# Pairing a minibinder with a strand of a Pyrococcus furiosus regulatory protein

A tyrosine flanked by isoleucines stands out on the last strand of the target, a regulatory protein from Pyrococcus furiosus. That strand formed the core of the site for a 66-residue minibinder. All structures and binding outcomes described here were computed, and none was measured in an experiment.

Target sequence: MIRLRDLVEDKGVLLLIGNPRWLLKILVDKWSREKKVIIFGKLIISPQHPKNVIIHSDIPSSTTDIYPTVIEGYFDRKDIEKERILTFISNNYRKAPVIIYEEKYYFKRAFKSKLCHYLSYIAAYKRETVNFDKIEIFKLENCKIINRSIYIRRL

Starting binder sequence: MKEVEIPVDNDFSDASILAIRDELIEKYGPPVIARGRTKDGDDVTFTLGPDGDLTVNINYARAALQ

Backbone model:
């Protein structure tokens, strides 16, 4: 069973799709309790430890420290920007966790992308009906799904 | 917590998962863990928590799903 709070504990790459801001907040609050967290994008959550959350508007350009990193947006970016993000990931994913956050449900595109090679997990959020929503956690090895957890929640 | 074995097919649609949830509530009541294996050899666990929330875990026998 894959637990939501245990996604990418110390390293690895997590792709969040379908705009699960609540999950992003849980992860950022967890890490920023004791260390800095870097967000390349906008502040779209209300962090519990704002002094530990560093916001940059630019795309990551180089290897940095061991800080957990959130990158807002990947699939709609220009190819040059995607390559810079992939370079950052290749240099950092074994040192600290990296989150790619997407509002759109880019599930199929993820499996057709160079990003897929780096993914440890995909967490996919979807409102299924007026009465239920669903979060699916896919564990990946070499761009192939080896485990799937489905959390169905009454609204 | 009760642990039971149930037949499991490869249908993990919302309707099928919710039908299994309703059956587990009626037959056993929360909390309960129900386990099964698909025809493809995948191990499936349905966990019905004390609050009525359902979690489904699928451990794939073949790792080449897309």
């Amino acid at each position: 069973m894959i637990r939501l709070r245990d996604l990418v504990e110390d390293k690895g790459v997590l792709l969040l799709i379908g705009n699960p801001r609540w999950l992003l907040k849980i992860l950022v609050d967890k890490w920023s309790r004791e260390k800095k967290v870097i967000i390349f994008g906008k502040l779209i959550i209300s962090p519990q430890h704002p002094k530990n959350v560093i916001i940059h508007s630019d795309i990551p350009s180089s290897t940095t420290d061991i800080y957990p990193t959130v990158i807002e947006g990947y699939f709609d970016r220009k190819d040059i920007e995607k390559e810079r993000i992939l370079t950052f990931i290749s240099n950092n994913y074994r040192k600290a966790p990296v989150i790619i956050y997407e509002e759109k449900y880019y599930f199929k595109r993820a499996f057709k992308s160079k990003l897929c090679h780096y993914l440890s997990y995909i967490a996919a959020y979807k409102r299924e009906t007026v009465n239920f929503d669903k979060i699916e956690i896919f564990k990946l090895e070499n761009c192939k799904i080896i485990n799937r957890s489905i959390y169905i929640r009454r609204l | 917590m009760k642990e039971v074995e149930i037949p499991v097919d490869n249908d993990f649609s919302d309707a099928s998962i919710l039908a299994i949830r309703d059956e587990l509530i009626e037959k056993y009541g929360p909390p309960v863990i129900a386990r099964g294996r698909t025809k493809d050899g995948d191990d499936v666990t349905f966990t019905l928590g004390p609050d009525g929330d359902l979690t489904v875990n699928i451990n794939y026998a073949r790792a080449a799903l897309q």

At the start, binder Leu54, Val56 and Ile58 in the fourth strand, and Tyr60 just beyond it, made backbone hydrogen bonds with target Ile152, Ile150, Arg148 and Ile146, respectively. The binder's first helix lay alongside, resting Ile17 on target Ile150 and Ile152. Each variant was made from the best design so far, called the parent sequence.

## The strand entrance and the tail

Asp53Val+Ala63Met changed a strand residue that grazed target Ile152 and Arg154, and a tail residue that grazed target Lys144, Ile145 and Ile146. Binding-wise, the variant was predicted to be impaired, and it was dropped. Val53 only brushed target Ile152, Met63 found no steady partner, and binder Thr55 came off target Met1. Either mutation could have been responsible.

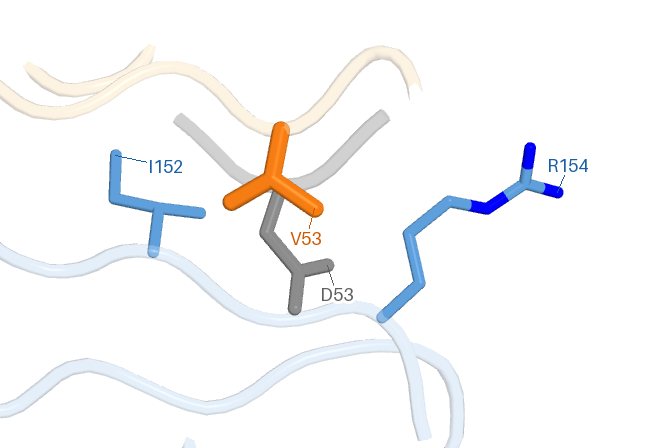
Asp53Val is shown with the old side chain in gray, the new one in orange, and target Ile152 and Arg154 in blue. Throughout, dashed lines are the polar contacts of just the one model drawn; the description keeps to bonds found in a majority of the models.

Leu65Asn replaced a tail leucine in slight contact with target Lys144 and Ile145. For this variant, the predicted affinity held steady, and the parent sequence stayed. Asn65 made no lasting contact, which suggests the leucine had contributed little.

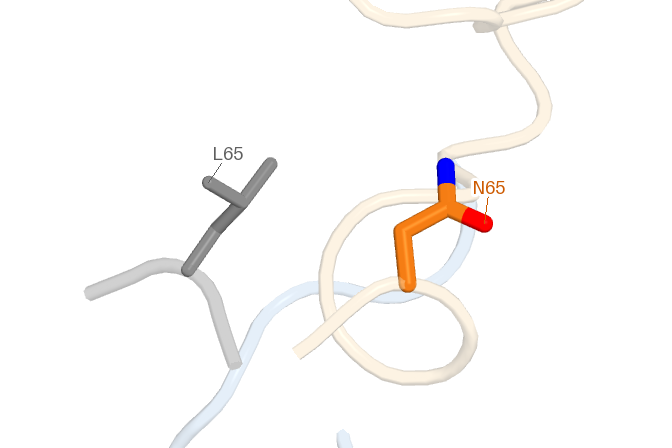
Leu65Asn is shown with the old binder laid onto the new pose and no target residue close enough to draw.

Ala64Val enlarged the neighboring alanine, which only just reached target Lys144. As a result, predicted affinity was gained, and the variant became the parent sequence. Val64 formed a backbone hydrogen bond with target Ile145. Beta-branched residues favor extended backbones, so valine may have helped the tail continue the strand pairing.

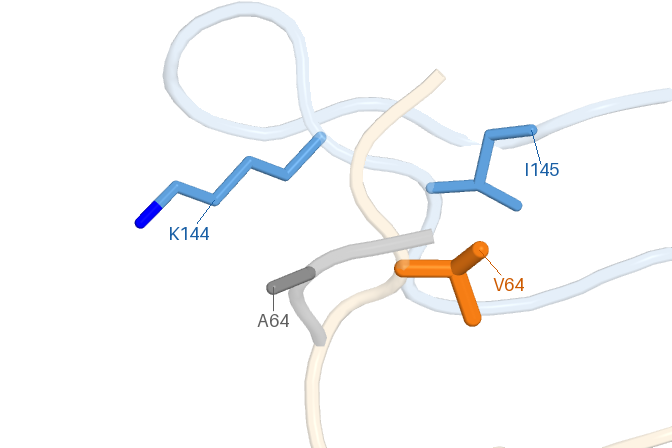
Ala64Val is shown with target Lys144 and Ile145.

## The helix and the tail

Asp14Lys+Ala63Pro altered both regions. Helix residue Asp14 had formed a salt bridge with target Lys134 while lying against the like-charged Glu128, and Ala63 now rested on target Lys144. One would expect this variant to bind about as tightly as the parent sequence, which was retained. Lys14 lost the salt bridge and only skimmed target Glu128 and Thr129, while Pro63 met target Lys144 and Ile146. A loss and a gain may have cancelled.

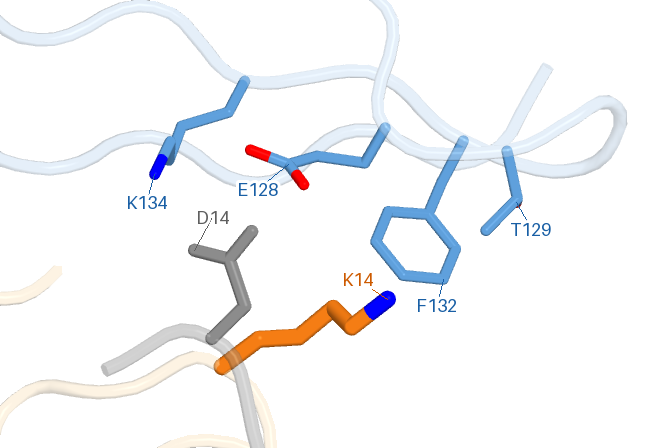
Asp14Lys is shown with target Glu128, Thr129, Phe132 and Lys134.

Gln66Phe replaced the binder's terminal residue, which leaned on target Phe107 and Phe111. Modelled binding was essentially unchanged, and the mutation was not kept. Phe66 touched the same rings and also target Lys108. A chain end may be too mobile to profit from extra aromatic surface.

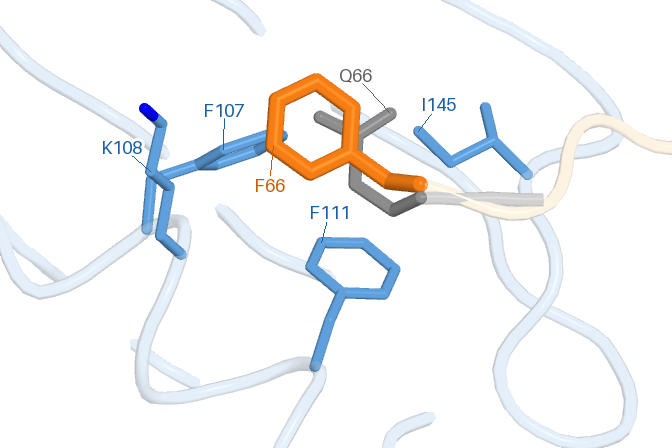
Gln66Phe is shown with target Phe107, Lys108, Phe111 and Ile145.

Ala63Val put a branched side chain where alanine sat against target Lys144. For this variant, the computed affinity declined, so alanine stayed. Val63 had no stable contact, Val64 lost its bond to target Ile145, and binder Gln66 and Leu18 left target Phe107 and Phe132, respectively. A new salt bridge from binder Arg62 to target Glu141 did not compensate. Valine here seems to have unseated the tail.

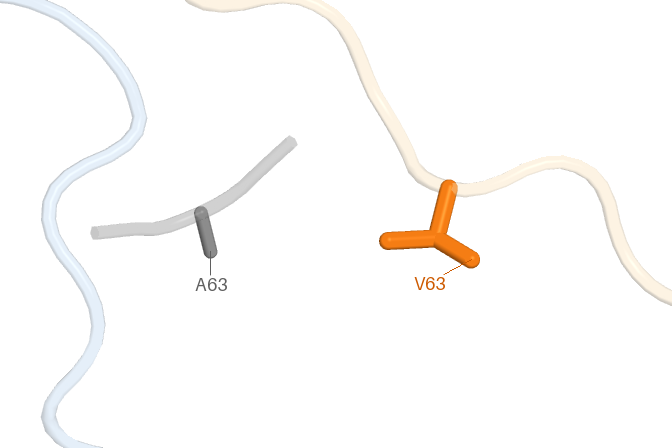
Ala63Val is shown with the old binder overlaid on the new pose and no target residue within drawing range.

## The helix and the end of the pairing strand

Ile17Gln+Tyr60Thr replaced the helix isoleucine that covered target Ile150 and Ile152, and the tyrosine that lay along target Ile145 through Arg148. As a result, predicted affinity was lost, and the pair was discarded. The binder adopted a different pose, with Gln17 touching target Phe132 and hydrogen bonding to Arg154, and the Thr60 backbone pairing with target Arg148 instead of Ile146. Removing nonpolar bulk probably loosened the strand alignment, though neither mutation was isolated.

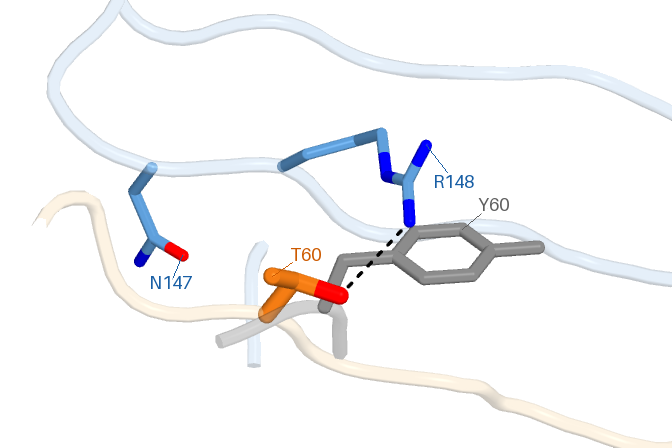
Tyr60Thr is shown with target Asn147 and Arg148, the old binder laid onto the new pose.

Tyr60Lys changed only the tyrosine, with its broad contact and its backbone bond to target Ile146. One would expect this variant to bind far more weakly than the parent sequence, and it was rejected. Lys60 kept the bond and still touched target Ile145 and Ile146, but no longer Asn147 or Arg148. The tail also lost its contacts with target Lys144 and Phe107 and its bond to Ile145. A flexible, charged chain apparently could not replace a ring that both covered the strand and supported the tail.

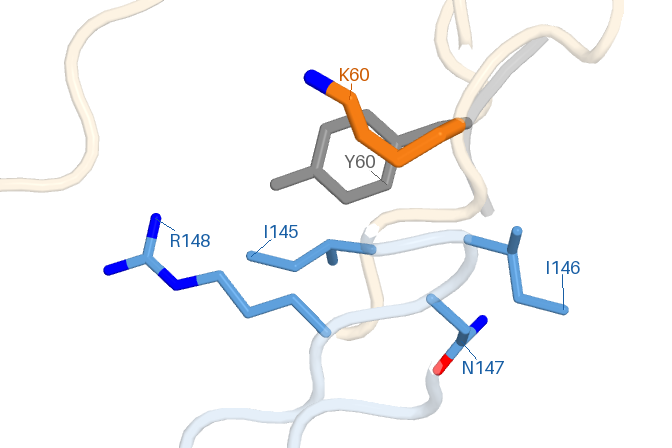
Tyr60Lys is shown with target Ile145, Ile146, Asn147 and Arg148.

## Side chains of the binder's sheet

Thr55Val exchanged a hydroxyl for a methyl group on a strand residue lying against target Met1 and Tyr151. Binding-wise, the variant was predicted to be improved, and it became the parent sequence. Val55 kept the same partners, although binder Asn57 and Ile58 lost hydrogen bonds to target Asn147. A fully nonpolar side chain of similar shape likely suited the methionine and the aromatic ring better.

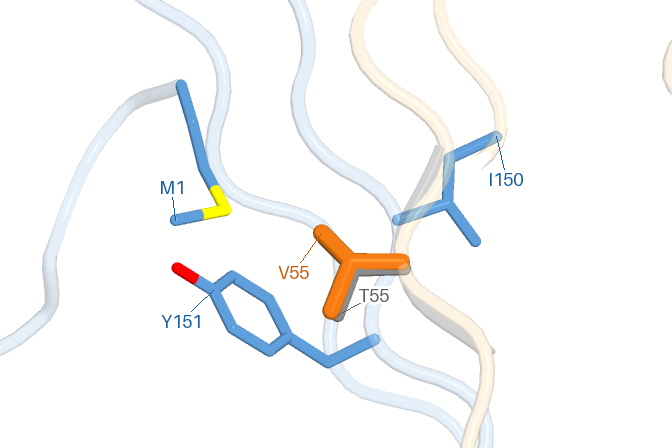
Thr55Val is shown with target Met1, Ile150 and Tyr151.

Leu54Ile+Asn57Ser changed the same strand, where Leu54 paired with target Ile152 and Asn57 hydrogen bonded to target Met1 and Ser149. For this variant, the modelled affinity stayed level, and neither mutation was kept. Ile54 preserved the backbone pairing. Ser57 gave up the asparagine's partners and, along with the Ile58 backbone, bonded to target Asn147. Packing was gained at target Lys134 but lost at Phe132 and between binder Ile58 and target Arg148, apparently an even trade.

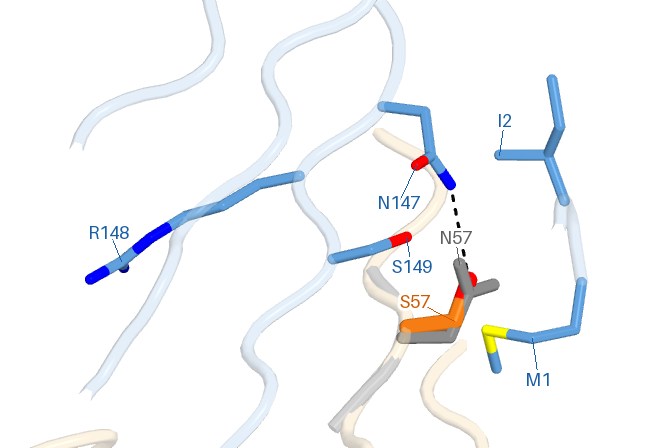
Asn57Ser is shown with target Met1, Ile2, Asn147, Arg148 and Ser149.

Arg37Glu reversed a charge on the binder's second strand, at a position without steady target contact. Predicted affinity was neither gained nor lost as a result, and arginine stayed. Glu37 was equally uninvolved, which probably explains why its charge mattered little.

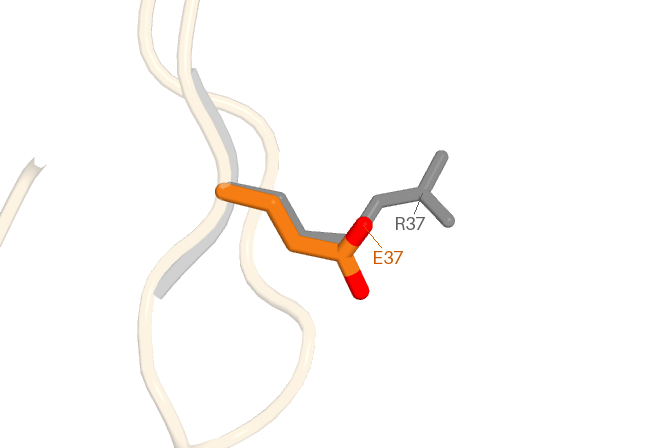
Arg37Glu is shown with no target residue near enough to draw.

Asn59Arg lengthened a residue of the pairing strand that lightly touched target Ile146 and Asn147. One would expect this variant to bind just as tightly as the parent sequence, which remained in place. Arg59 brushed the same residues, and its charge seemingly found no partner.

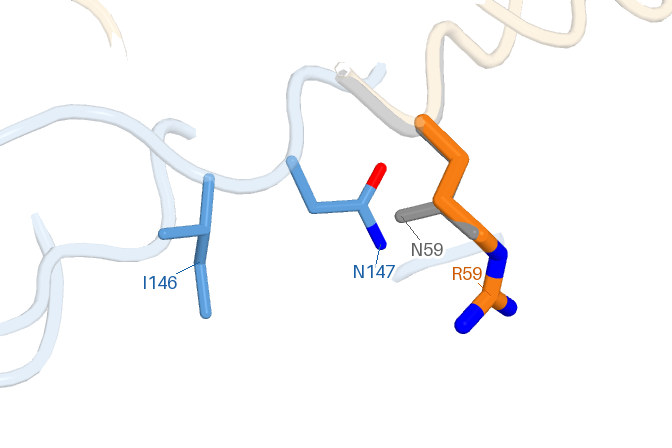
Asn59Arg is shown with target Ile146 and Asn147.

## The tail and its junction with the strand

Ala63Val was next made in the parent sequence carrying Val55, where alanine still rested on target Lys144. Binding was predicted to be impaired, and the variant was set aside. Val63 left target Lys144 and merely grazed Ile146. The same outcome in two backgrounds suggests that valine fitted this position poorly.

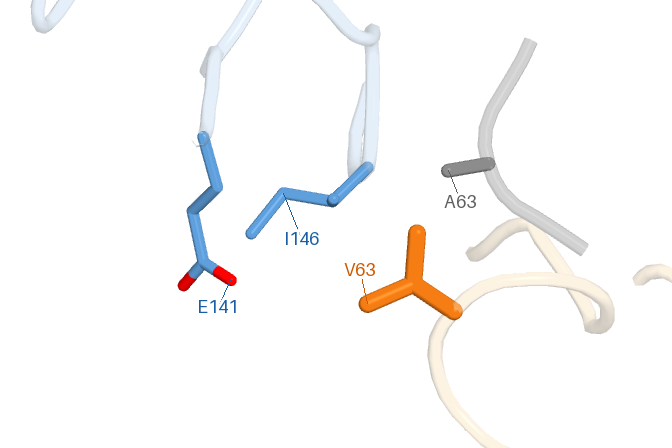
Ala63Val is shown with target Glu141 and Ile146, the old binder superimposed on the new pose.

Asn57Ile+Tyr60Ile replaced the asparagine bonded to target Met1 and Ser149 and the tyrosine spanning target Ile145 through Arg148. For this variant, the predicted affinity declined sharply, and it was not carried forward. The pose shifted: Ile57 met target Tyr151, and Ile60 paired with target Arg148 and reached Ile150. Binder Leu54 lost its backbone bond to target Ile152, and Asp14 traded its salt bridge for hydrogen bonds to target Thr129 and Asn131. Losing the ring is a plausible cause, given Tyr60Lys, but Asn57Ile may have contributed.

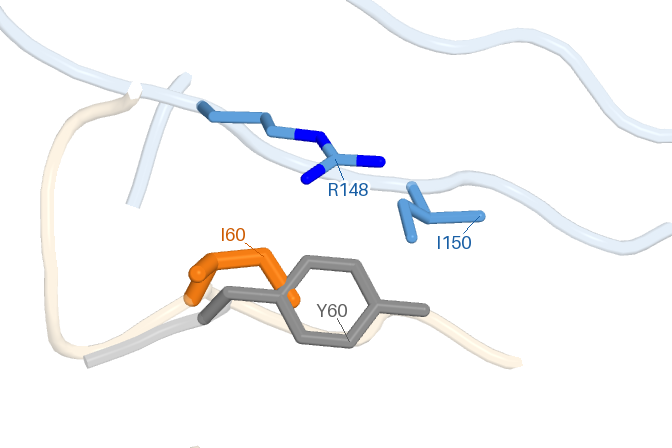
Tyr60Ile is shown with target Arg148 and Ile150, the old binder laid onto the new pose.

Asp40Leu+Ala63Pro changed a loop aspartate with no regular target contact and the tail alanine against target Lys144. As a result, computed affinity was gained, and both mutations entered the parent sequence. Leu40 made no steady contact, while Pro63 lay against target Lys144 and Ile146. Binder Asp14 added packing against target Lys134, and Asn57 regained its bond to target Asn147. Proline may have stiffened the tail in a useful shape, but it was never tested alone, so the credit belongs to the pair.

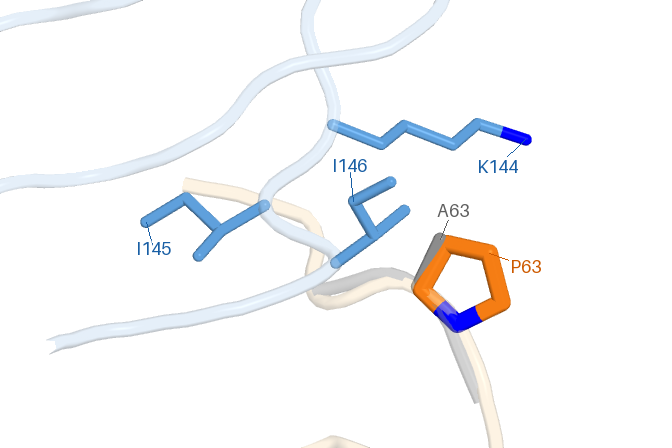
Ala63Pro is shown with target Lys144, Ile145 and Ile146.

Arg62Asn shortened a tail residue in marginal contact with target Ile145. One would expect this variant to bind about as tightly as the parent sequence, and it was not adopted. Asn62 had no persistent partner, and binder Asn57 lost its bond to target Asn147, suggesting that neither contact was decisive.

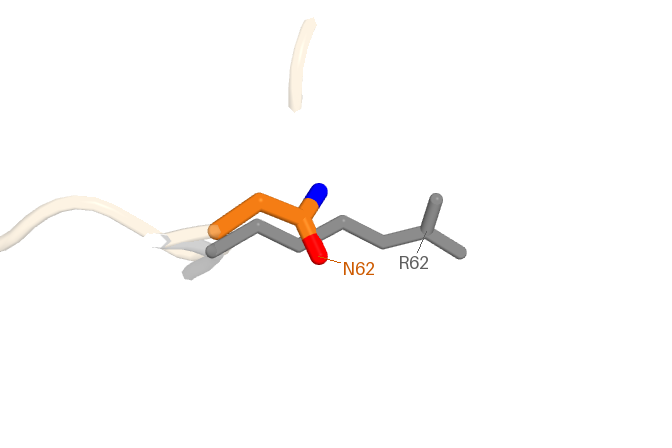
Arg62Asn is shown with the old binder overlaid on the new pose and no target residue close enough to appear.

## The whole interface

The best design carried Asp40Leu+Thr55Val+Ala63Pro+Ala64Val. It was predicted to bind far better than the starting binder, with a confidently modelled interface.

Final binder sequence: MKEVEIPVDNDFSDASILAIRDELIEKYGPPVIARGRTKLGDDVTFTLGPDGDLVVNINYARPVLQ

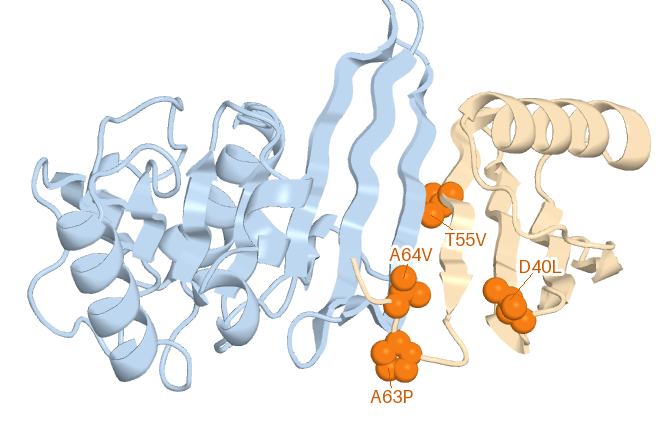
The final complex is shown with the target in pale blue, the binder in pale orange, and side chains that differ from the start as orange spheres.

The predictions favored a binder that paired its backbone with the target's last strand through positions 54, 56, 58 and 60, and again through 64. They favored tyrosine at 60, nonpolar valine at 55 against target Met1 and Tyr151, and valine at 64. Proline at 63 was favored in combination with leucine at 40. The best design also retained hydrophobic Ile17 over the target's isoleucines, hydrogen-bonding Asn57, and Asp14 opposite target Lys134, though none of these was tested alone.

The changes tried at binder positions 37, 59, 62, 65 and 66 made little predicted difference. The predictions argued against valine at 63, possibly methionine there too, and above all against replacing Tyr60, since every variant without that ring was expected to bind more weakly.